Target, an Acetobacter protein containing a lysozyme inhibitor LprI-like N-terminal domain: MDAAGGVDPAMIECGGQELERRNADLNRAYKALSTKVVRGEVLAHLRTSERSWMKFRDDECDLIGAAYGDGSLTKILFQQCLIDATKTRTKTLENYLQQPDFSQP

Starting binder, a nanobody (VHH) of 124 residues: QVQLQESGGGLVQAGGSLRLSCAASGRTSSIKSMGWFRQAPGKEREFVAAVIFNYDLTYYADSVKGRFTISRDNAKNTVFLQMNSLKPEDTAVYYCAGSESTGSIFNVLGYNYWGKGTQVTVSS

In silico complex, binder last:
């Protein structure tokens, strides 16, 4: 049986569930780090860094849409781009969380 | 500058339905995603649903999957939240949010613009 008869909604749904889980991981890491950072100037830089990262991710993943156009494969690739970028960022924030200098007064 | 205006909130019995609307106005061409968040008294603002304008990819919190549907009207940068099978625990102020990015759509940090909110109250 093919996946959704030529349109692949099961793969989109699977990727959506994965993206949601990876974003929950990111939210958890960011919230933990934001709570641990006591100095306001460090927190301001963390917020700025996260916003810049989101823009970078958008630009990178938009490249998929521009290169491939419309279609179910492009949706899958775009969604996978978001998933992969989110996993990488989460690891970066988790590494920061393990560094005591981020919690210094 | 972008302004967001919610409408459609109100009081409804458990099991009922409501449809929320959020109209974006101003410099809306920069918006790449929109979403709905909700906040009950004493709780954090929580993700409900979002749409990434690329391919109209939609995402839902587990607590609302199968009951809520997000959709949009491309021509007007308006999003809707169809809320069916409402439960008392859905009672909250519902906020519309807009983002210039497709990133972290589940996180309040990912959104640049916020509406003032519309109250939804579900009576048992």
């Amino acid at each position: 049986m093919d996946a959704a008869g030529g349109v692949d909604p099961a793969m989109i749904e699977c990727g959506g569930q994965e993206l949601e889980r990876r974003n929950a991981d990111l939210n958890r890491a960011y919230k933990a780090l934001s709570t641990k950072v006591v100095r306001g100037e460090v927190l301001a830089h963390l917020r700025t860094s996260e916003r810049s990262w989101m823009k970078f991710r958008d630009d990178e993943c938009d490249l998929i849409g521009a290169a491939y156009g419309d279609g179910s494969l492009t949706k899958i690739l775009f969604q996978q781009c978001l998933i992969d970028a989110t996993k990488t960022r989460t690891k970066t924030l988790e590494n920061y969380l393990q560094q005591p200098d981020f919690s210094q007064p | 500058q972008v302004q967001l205006q919610e409408s459609g909130g109100g009081l409804v019995q458990a099991g009922g339905s409501l449809r929320l609307s959020c109209a974006a106005s101003g410099r809306t061409s920069s918006i790449k995603s929109m979403g709905w968040f909700r906040q009950a008294p004493g709780k954090e603002r929580e993700f409900v649903a979002a749409v990434i304008f690329n391919y109209d990819l939609t995402y839902y919190a587990d607590s609302v999957k199968g009951r809520f549907t997000i959709s949009r009207d491309n021509a007007k940068n308006t999003v809707f939240l169809q809320m069916n099978s409402l439960k008392p625990e859905d009672t909250a102020v519902y906020y519309c949010a807009g983002s210039e990015s497709t990133g972290s759509i589940f996180n309040v940090l990912g959104y640049n613009y916020w509406g003032k909110g519309t109250q939804v109250t579900v009576s048992s």

The site is a helical surface running from the target's Ile12 to Leu82. It mixes charged and polar side chains, such as Glu20, Asn23, Asn27, Arg57, Asp58 and Asp62, with hydrophobic ones, such as Leu19, Met54 and Phe78. The binder meets it mainly through its CDR2 and CDR3 loops. Numbering is sequential along each chain, not by an antibody scheme.

All structures and changes in binding here are predicted, and none is measured. Each step makes one or more replacements in the binder and is compared with the parent sequence, the best design up to that point.

Does Thr102Arg loosen the binder's hold on the target?

Prediction: No, the hold becomes firmer. In CDR3, Thr102 hydrogen-bonds to the target's Asp58 and rests against Phe78. Arginine gives up the side-chain hydrogen bond, keeps the backbone one and the Phe78 contact, and adds a salt bridge to the target's Asp62. A long, positive side chain appears to suit this acidic patch. Thr102Arg is carried forward.

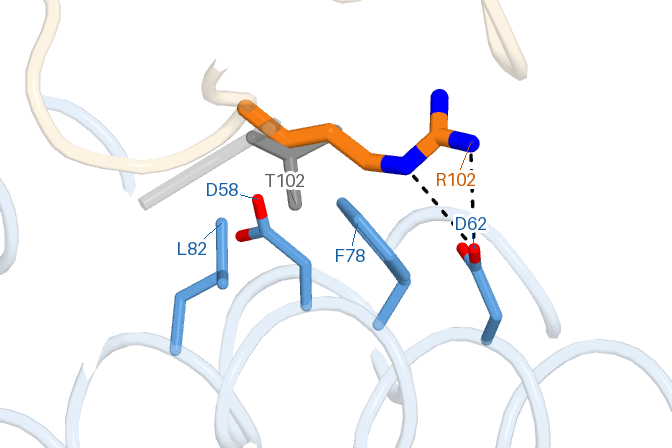
Thr102Arg near the target's Asp58, Asp62 and Phe78, with the old side chain gray, the new one orange and target residues blue. These views use one predicted model apiece and draw its polar contacts as dashes; a bond that most other predictions lack is treated as absent in the text.

Is binding better after Phe106Trp, or not?

Prediction: Not better; about the same. Either ring at this CDR3 position lies against the target's Leu19, Glu20 and Asn23. The larger one finds no new partner, and a few neighbouring contacts drop away. Phe106 stays.

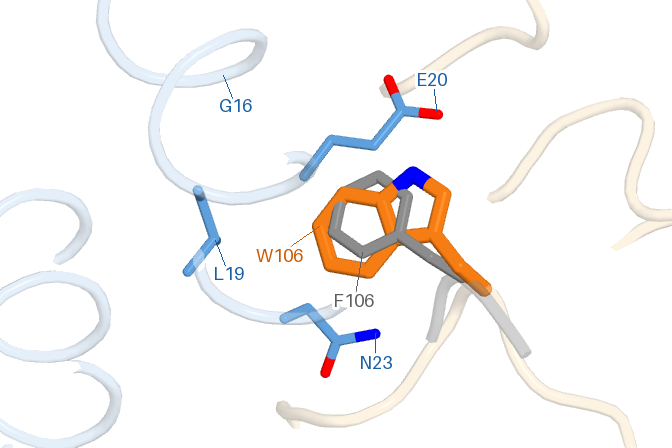
Phe106Trp beside the target's Leu19, Glu20 and Asn23.

Could you check whether Ser104Lys gives the target a stronger partner than the parent sequence?

Prediction: No, a weaker one. Ser104 in CDR3 hydrogen-bonds to the target's Arg57. Lysine instead reaches Leu26 and Met54 and forms a salt bridge with Glu50. The new charge pair apparently fails to make up for losing a small polar group beside Arg57, and serine is kept.

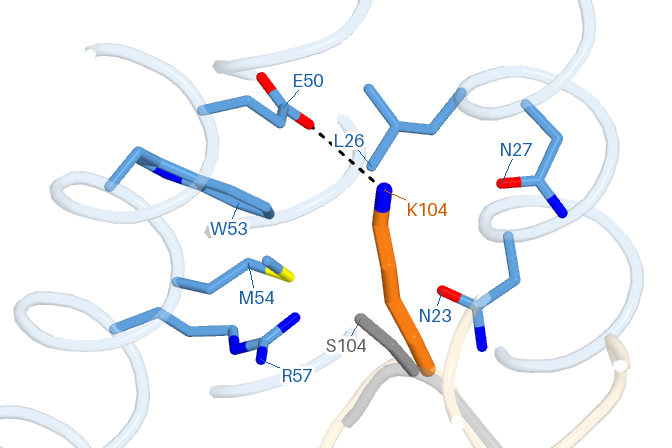
Ser104Lys among the target's Leu26, Glu50, Met54 and Arg57.

Does Tyr59Phe weaken or strengthen the association with the target?

Prediction: It weakens it greatly. Tyr59 in CDR2 lies against the target's Gly16 and Leu19 and hydrogen-bonds to Gln79. With phenylalanine, the binder cannot be placed reliably, so its new contacts are unknown. Only the hydroxyl is removed, which suggests that the bond to Gln79 helps anchor the binder. Tyr59 remains.

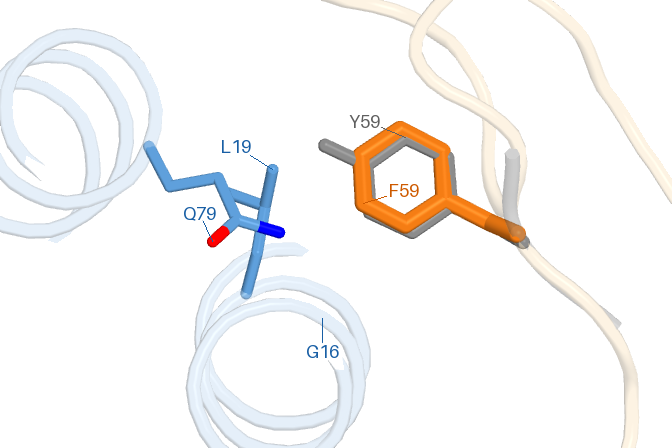
Tyr59Phe with the target's Gly16, Leu19 and Gln79.

Does binding get worse or better with Asn54Asp/Ile105Val/Asn107Gln?

Prediction: Much better, most likely. Position 54 in CDR2 and position 105 in CDR3 make no lasting target contact before or after. In CDR3, Asn107 only leans on the target's Asn27, whereas the longer glutamine hydrogen-bonds to Asn23, Asn27 and Arg57. The binder also shifts, bringing its Tyr55 against the target's Lys75. The glutamine's bonds are a plausible cause, but no replacement here is tested alone. All three enter the parent sequence.

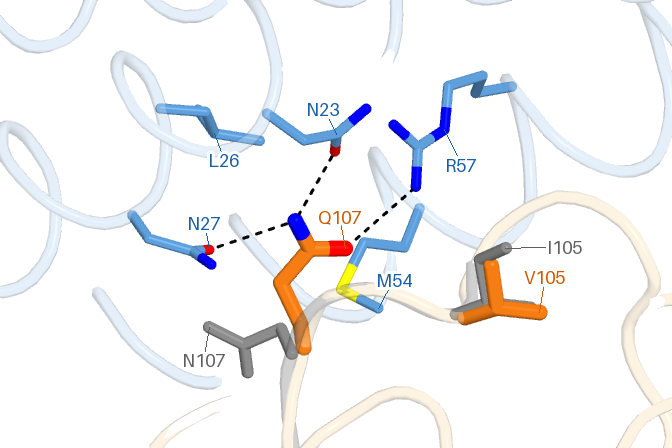
Asn107Gln and Ile105Val with the target's Asn23, Asn27 and Arg57, the old binder laid onto the new pose.

What's the verdict on Tyr55Leu/Leu57Ser/Leu109Gly?

Prediction: Very unfavourable, with much weaker binding. In CDR2, Tyr55 covers the target's Thr74, Lys75 and Phe78, while leucine reaches just Phe78 and Leu82. Ser57 loses the contact that Leu57 makes with the target's Gln79. In CDR3, Gly109 trades leucine's packing against the target's Tyr30, Glu50, Arg51 and Met54 for a backbone bond to Arg51.

The binder moves, and its Tyr59 leaves its usual partners. Shrinking these side chains probably strips away too much packing, though their shares cannot be separated. None is kept.

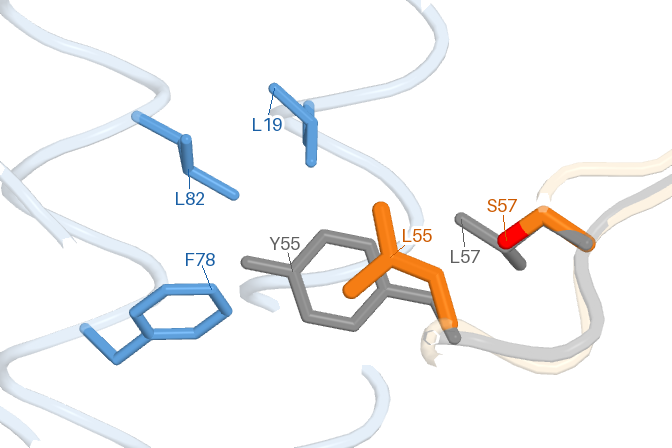
Tyr55Leu and Leu57Ser with the target's Leu19, Phe78 and Leu82, the old binder laid onto the new pose.

Does Ile52Met reduce how well the binder holds onto the target?

Prediction: No, the hold is essentially unaffected. Ile52 in CDR2 only grazes the target's Phe78, and the flexible methionine settles against it more fully. That extra hydrophobic contact brings no clear gain, so isoleucine stays.

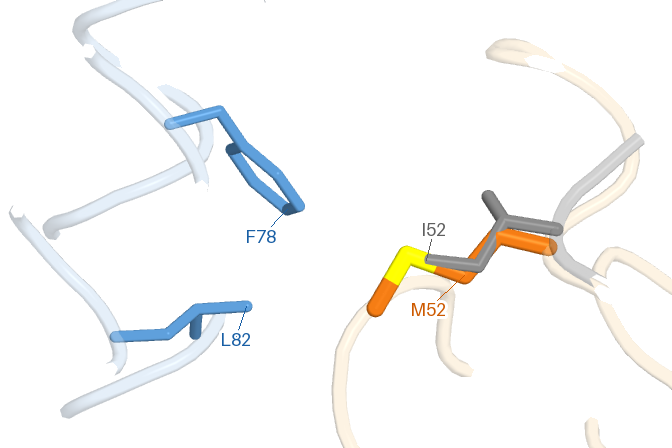
Ile52Met near the target's Phe78 and Leu82.

Is binding better after Leu109Tyr, or not?

Prediction: No, it's worse. Leu109 nestles among the target's Tyr30, Glu50, Arg51 and Met54. Tyrosine leaves that group for Asn27, and several CDR2 contacts are lost too. The spot seems to fit leucine's shape better than a large, flat ring. The parent sequence stands.

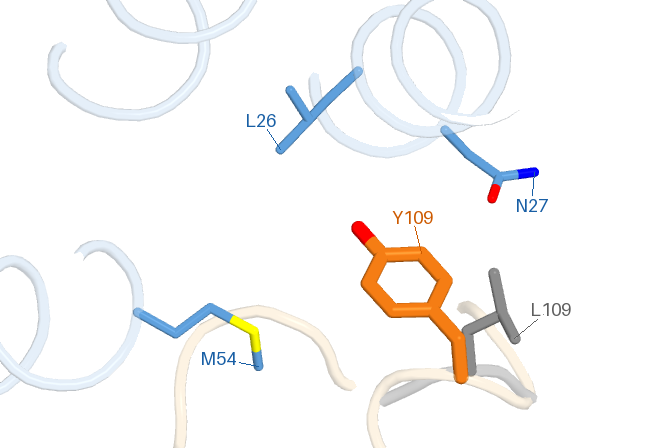
Leu109Tyr with the target's Leu26, Asn27 and Met54, the old binder laid onto the new pose.

Does Ser104Asp give the target a stronger partner than the parent sequence?

Prediction: No, a far weaker one. Ser104 now hydrogen-bonds to the target's Arg57 and Asp58, with a backbone bond to Asp58 as well. Aspartate abandons both for Asn23 and Asn27, and the binder's Tyr55 comes off the target's Lys75. Repulsion by Asp58 may contribute, but lysine also does poorly here, so losing serine's compact fit is the likelier common cause. Serine is retained.

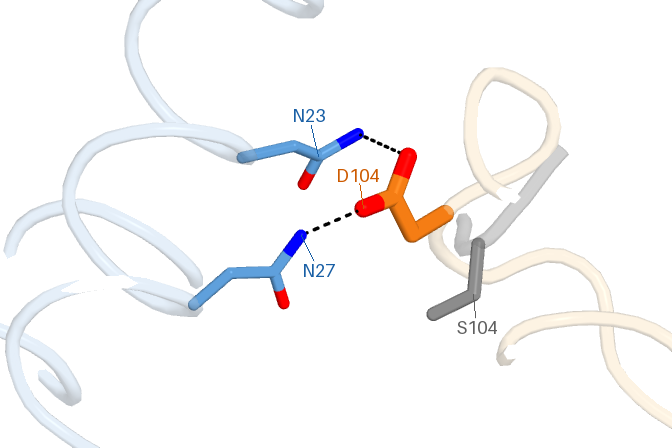
Ser104Asp beside the target's Asn23 and Asn27, the old binder laid onto the new pose.

Does Arg102Pro weaken or strengthen the association?

Prediction: It weakens it. Arg102 pairs with the target's Asp62 and lies against Phe78, whereas proline touches only Asp58. Proline has no charge and constrains the backbone, and either could matter. As with threonine, the lack of a salt bridge accompanies poorer predicted binding, so arginine stays.

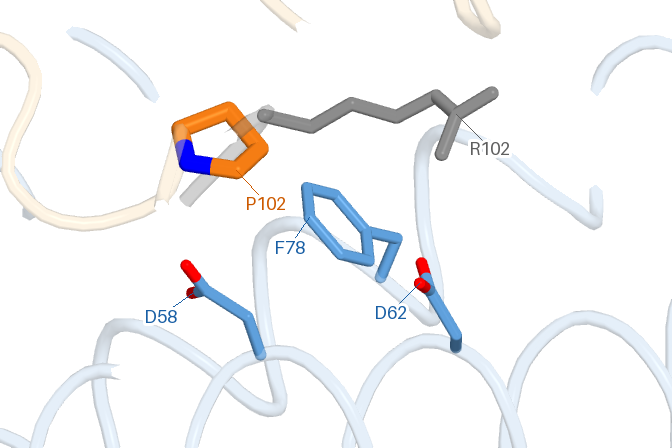
Arg102Pro with the target's Asp58, Asp62 and Phe78.

Can you tell whether binding gets worse or better with Tyr55Gln/Gly103Trp/Phe106Asn?

Prediction: Much worse, most likely. Gln55 merely brushes the target's Lys75, giving up tyrosine's broad contact. In CDR3, Trp103 keeps glycine's backbone bond to the target's Arg57 and adds packing against Leu19, Phe78 and Leu82. Asn106 swaps phenylalanine's packing for hydrogen bonds to the target's Asn23 and the backbone of Glu20.

The binder's Tyr59 also loses the target's Leu19 and Gln79. Removing two rings or crowding in the tryptophan could each be responsible. The set is dropped.

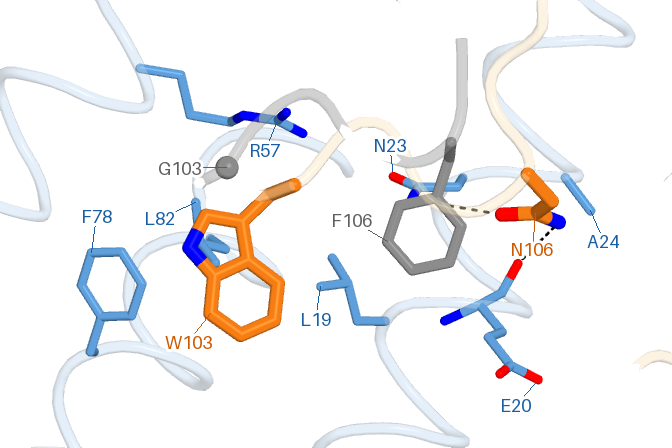
Gly103Trp and Phe106Asn among the target's Leu19, Glu20, Asn23, Arg57, Phe78 and Leu82.

What's the verdict on Ser101Gly?

Prediction: Favourable, as binding improves. Ser101 in CDR3 hydrogen-bonds to the target's Asp58, which glycine hardly touches, while the binder's Ser104 gains contact with the target's Met54. These contacts do not readily explain the gain; perhaps glycine's flexibility lets the loop settle better. Ser101Gly joins the parent sequence.

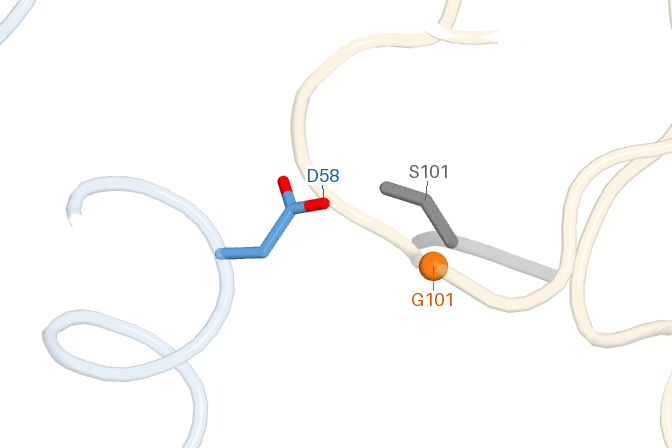
Ser101Gly next to the target's Asp58.

Does Tyr59Ile/Gln107His/Gly110Lys loosen the binder's hold?

Prediction: Yes, the hold is greatly reduced. The replacements remove Tyr59, which bonds to the target's Gln79, and Gln107, which bonds to Asn23, Asn27 and Arg57. They also put a long, charged side chain where Gly110 in CDR3 skims the target's Met54. No trustworthy pose emerges, so new contacts cannot be read. The result echoes Tyr59Phe, but any of the three could contribute, and none is kept.

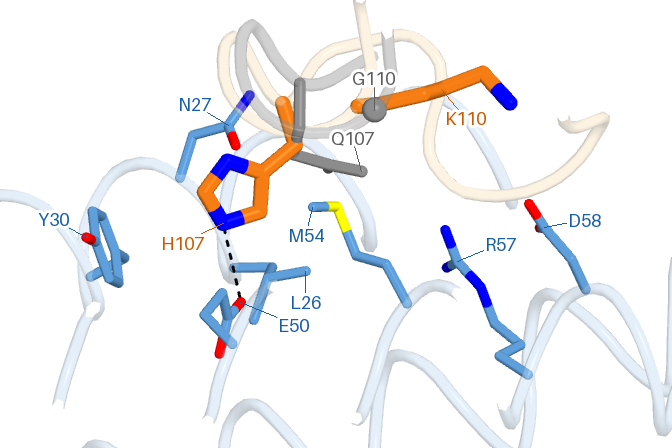
Gln107His and Gly110Lys with the target's Asn27, Tyr30, Met54 and Arg57.

Is binding better after Ser104Phe, or not?

Prediction: No, it's far worse. The ring lies against the target's Leu26, Glu50, Trp53 and Met54, but serine's hydrogen bonds to Arg57 and Asp58 disappear. Positive, negative and aromatic replacements all lower predicted binding here, which points to a need for serine's small size and hydroxyl. Ser104 stays.

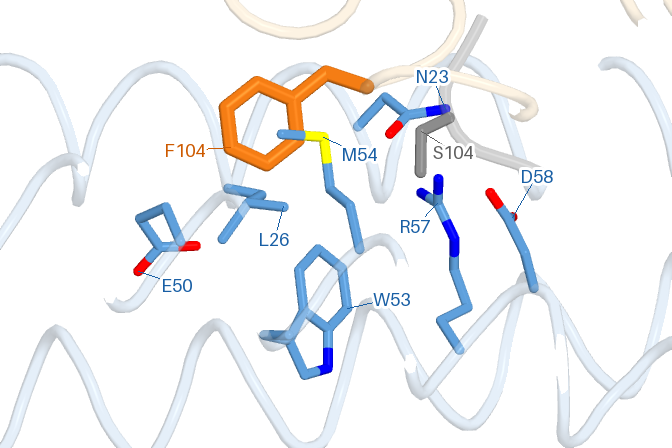
Ser104Phe among the target's Leu26, Glu50, Trp53, Met54, Arg57 and Asp58.

Could you check whether Gly103His makes a stronger partner than the parent sequence?

Prediction: No, a weaker one. Gly103 bonds through its backbone to the target's Arg57 and Asp58. Histidine loses the Arg57 bond, though it hydrogen-bonds to the target's Asp62 and the backbone of Asp58 and touches Phe78 and Leu82. The binder's Arg102 also comes off the target's Phe78, so bulk here probably disturbs the loop's fit. Glycine is retained.

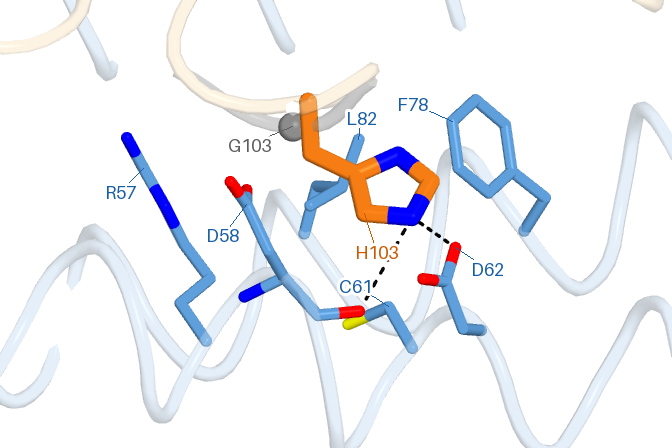
Gly103His with the target's Arg57, Asp58, Asp62, Phe78 and Leu82.

Does Leu109Ile weaken or strengthen the association?

Prediction: It weakens it. Isoleucine keeps leucine's contacts with the target's Glu50, Arg51 and Met54 but misses Tyr30. The two are equal in size, so branching nearer the backbone likely costs the needed reach. Leu109 stays.

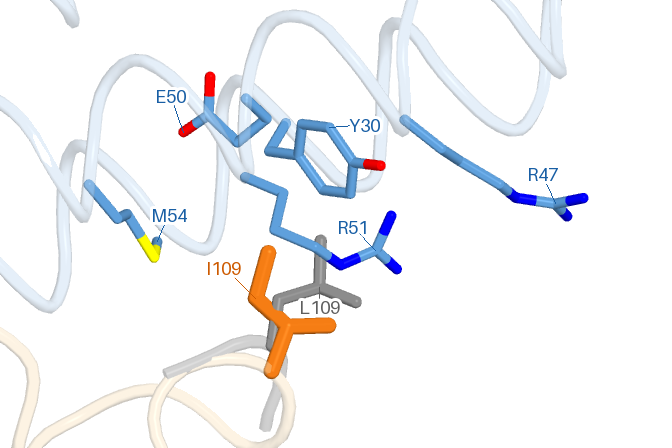
Leu109Ile among the target's Tyr30, Glu50, Arg51 and Met54.

Does binding get worse or better with Tyr55Phe?

Prediction: Most likely neither. Phenylalanine keeps the packing against the target's Thr74, Lys75 and Phe78, along with the backbone bond to Lys75. Unlike at the binder's position 59, the hydroxyl seems dispensable. With no clear gain, the parent sequence is unchanged.

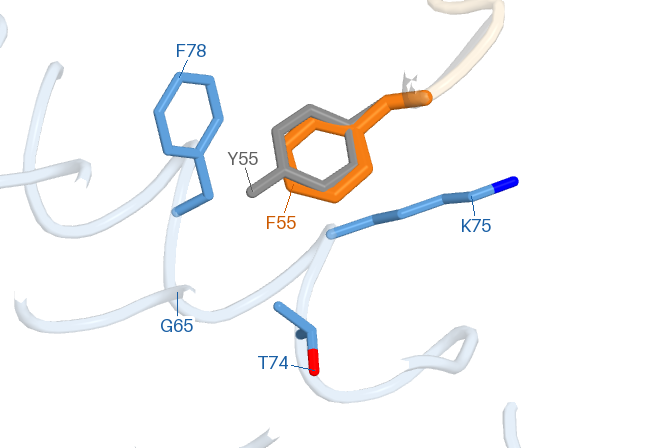
Tyr55Phe beside the target's Thr74, Lys75 and Phe78.

The best design overall carries Asn54Asp/Ser101Gly/Thr102Arg/Ile105Val/Asn107Gln. It is predicted to bind far better than the starting binder, with a confidently modelled interface.

Its sequence: QVQLQESGGGLVQAGGSLRLSCAASGRTSSIKSMGWFRQAPGKEREFVAAVIFDYDLTYYADSVKGRFTISRDNAKNTVFLQMNSLKPEDTAVYYCAGSEGRGSVFQVLGYNYWGKGTQVTVSS

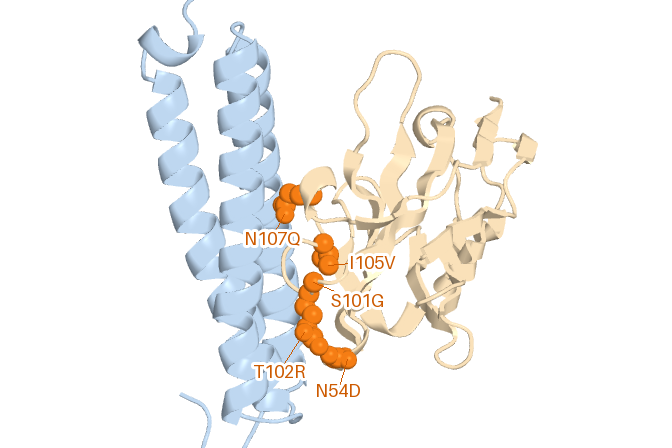
The whole final complex, with the target pale blue, the binder pale orange and side chains that differ from the start as orange spheres.

For this target, the predictions favor a binder whose CDR2 offers tyrosine at 59, with its hydroxyl reaching the target's Gln79, and either tyrosine or phenylalanine at 55, over the target's Thr74, Lys75 and Phe78. The binder's position 52 accepts isoleucine or methionine.

In CDR3, they favor arginine at 102 for the target's Asp62, with glycines at 101 and 103 and serine at 104 letting the loop lie close to the target's Arg57 and Asp58. Position 106 takes phenylalanine or tryptophan against the target's Leu19, Glu20 and Asn23, and leucine at 109 spans the target's Tyr30, Glu50, Arg51 and Met54. Glutamine at 107 suits the target's Asn23, Asn27 and Arg57, although its benefit is seen only together with Asp54 and Val105 in the binder.

The predictions argue against removing the binder's Tyr59 hydroxyl, putting proline at 102, adding bulk at 103, adding bulk or charge at 104, or reshaping Leu109. On this surface, new contacts often fail to repay the loss of a well-placed hydrogen bond or a close fit.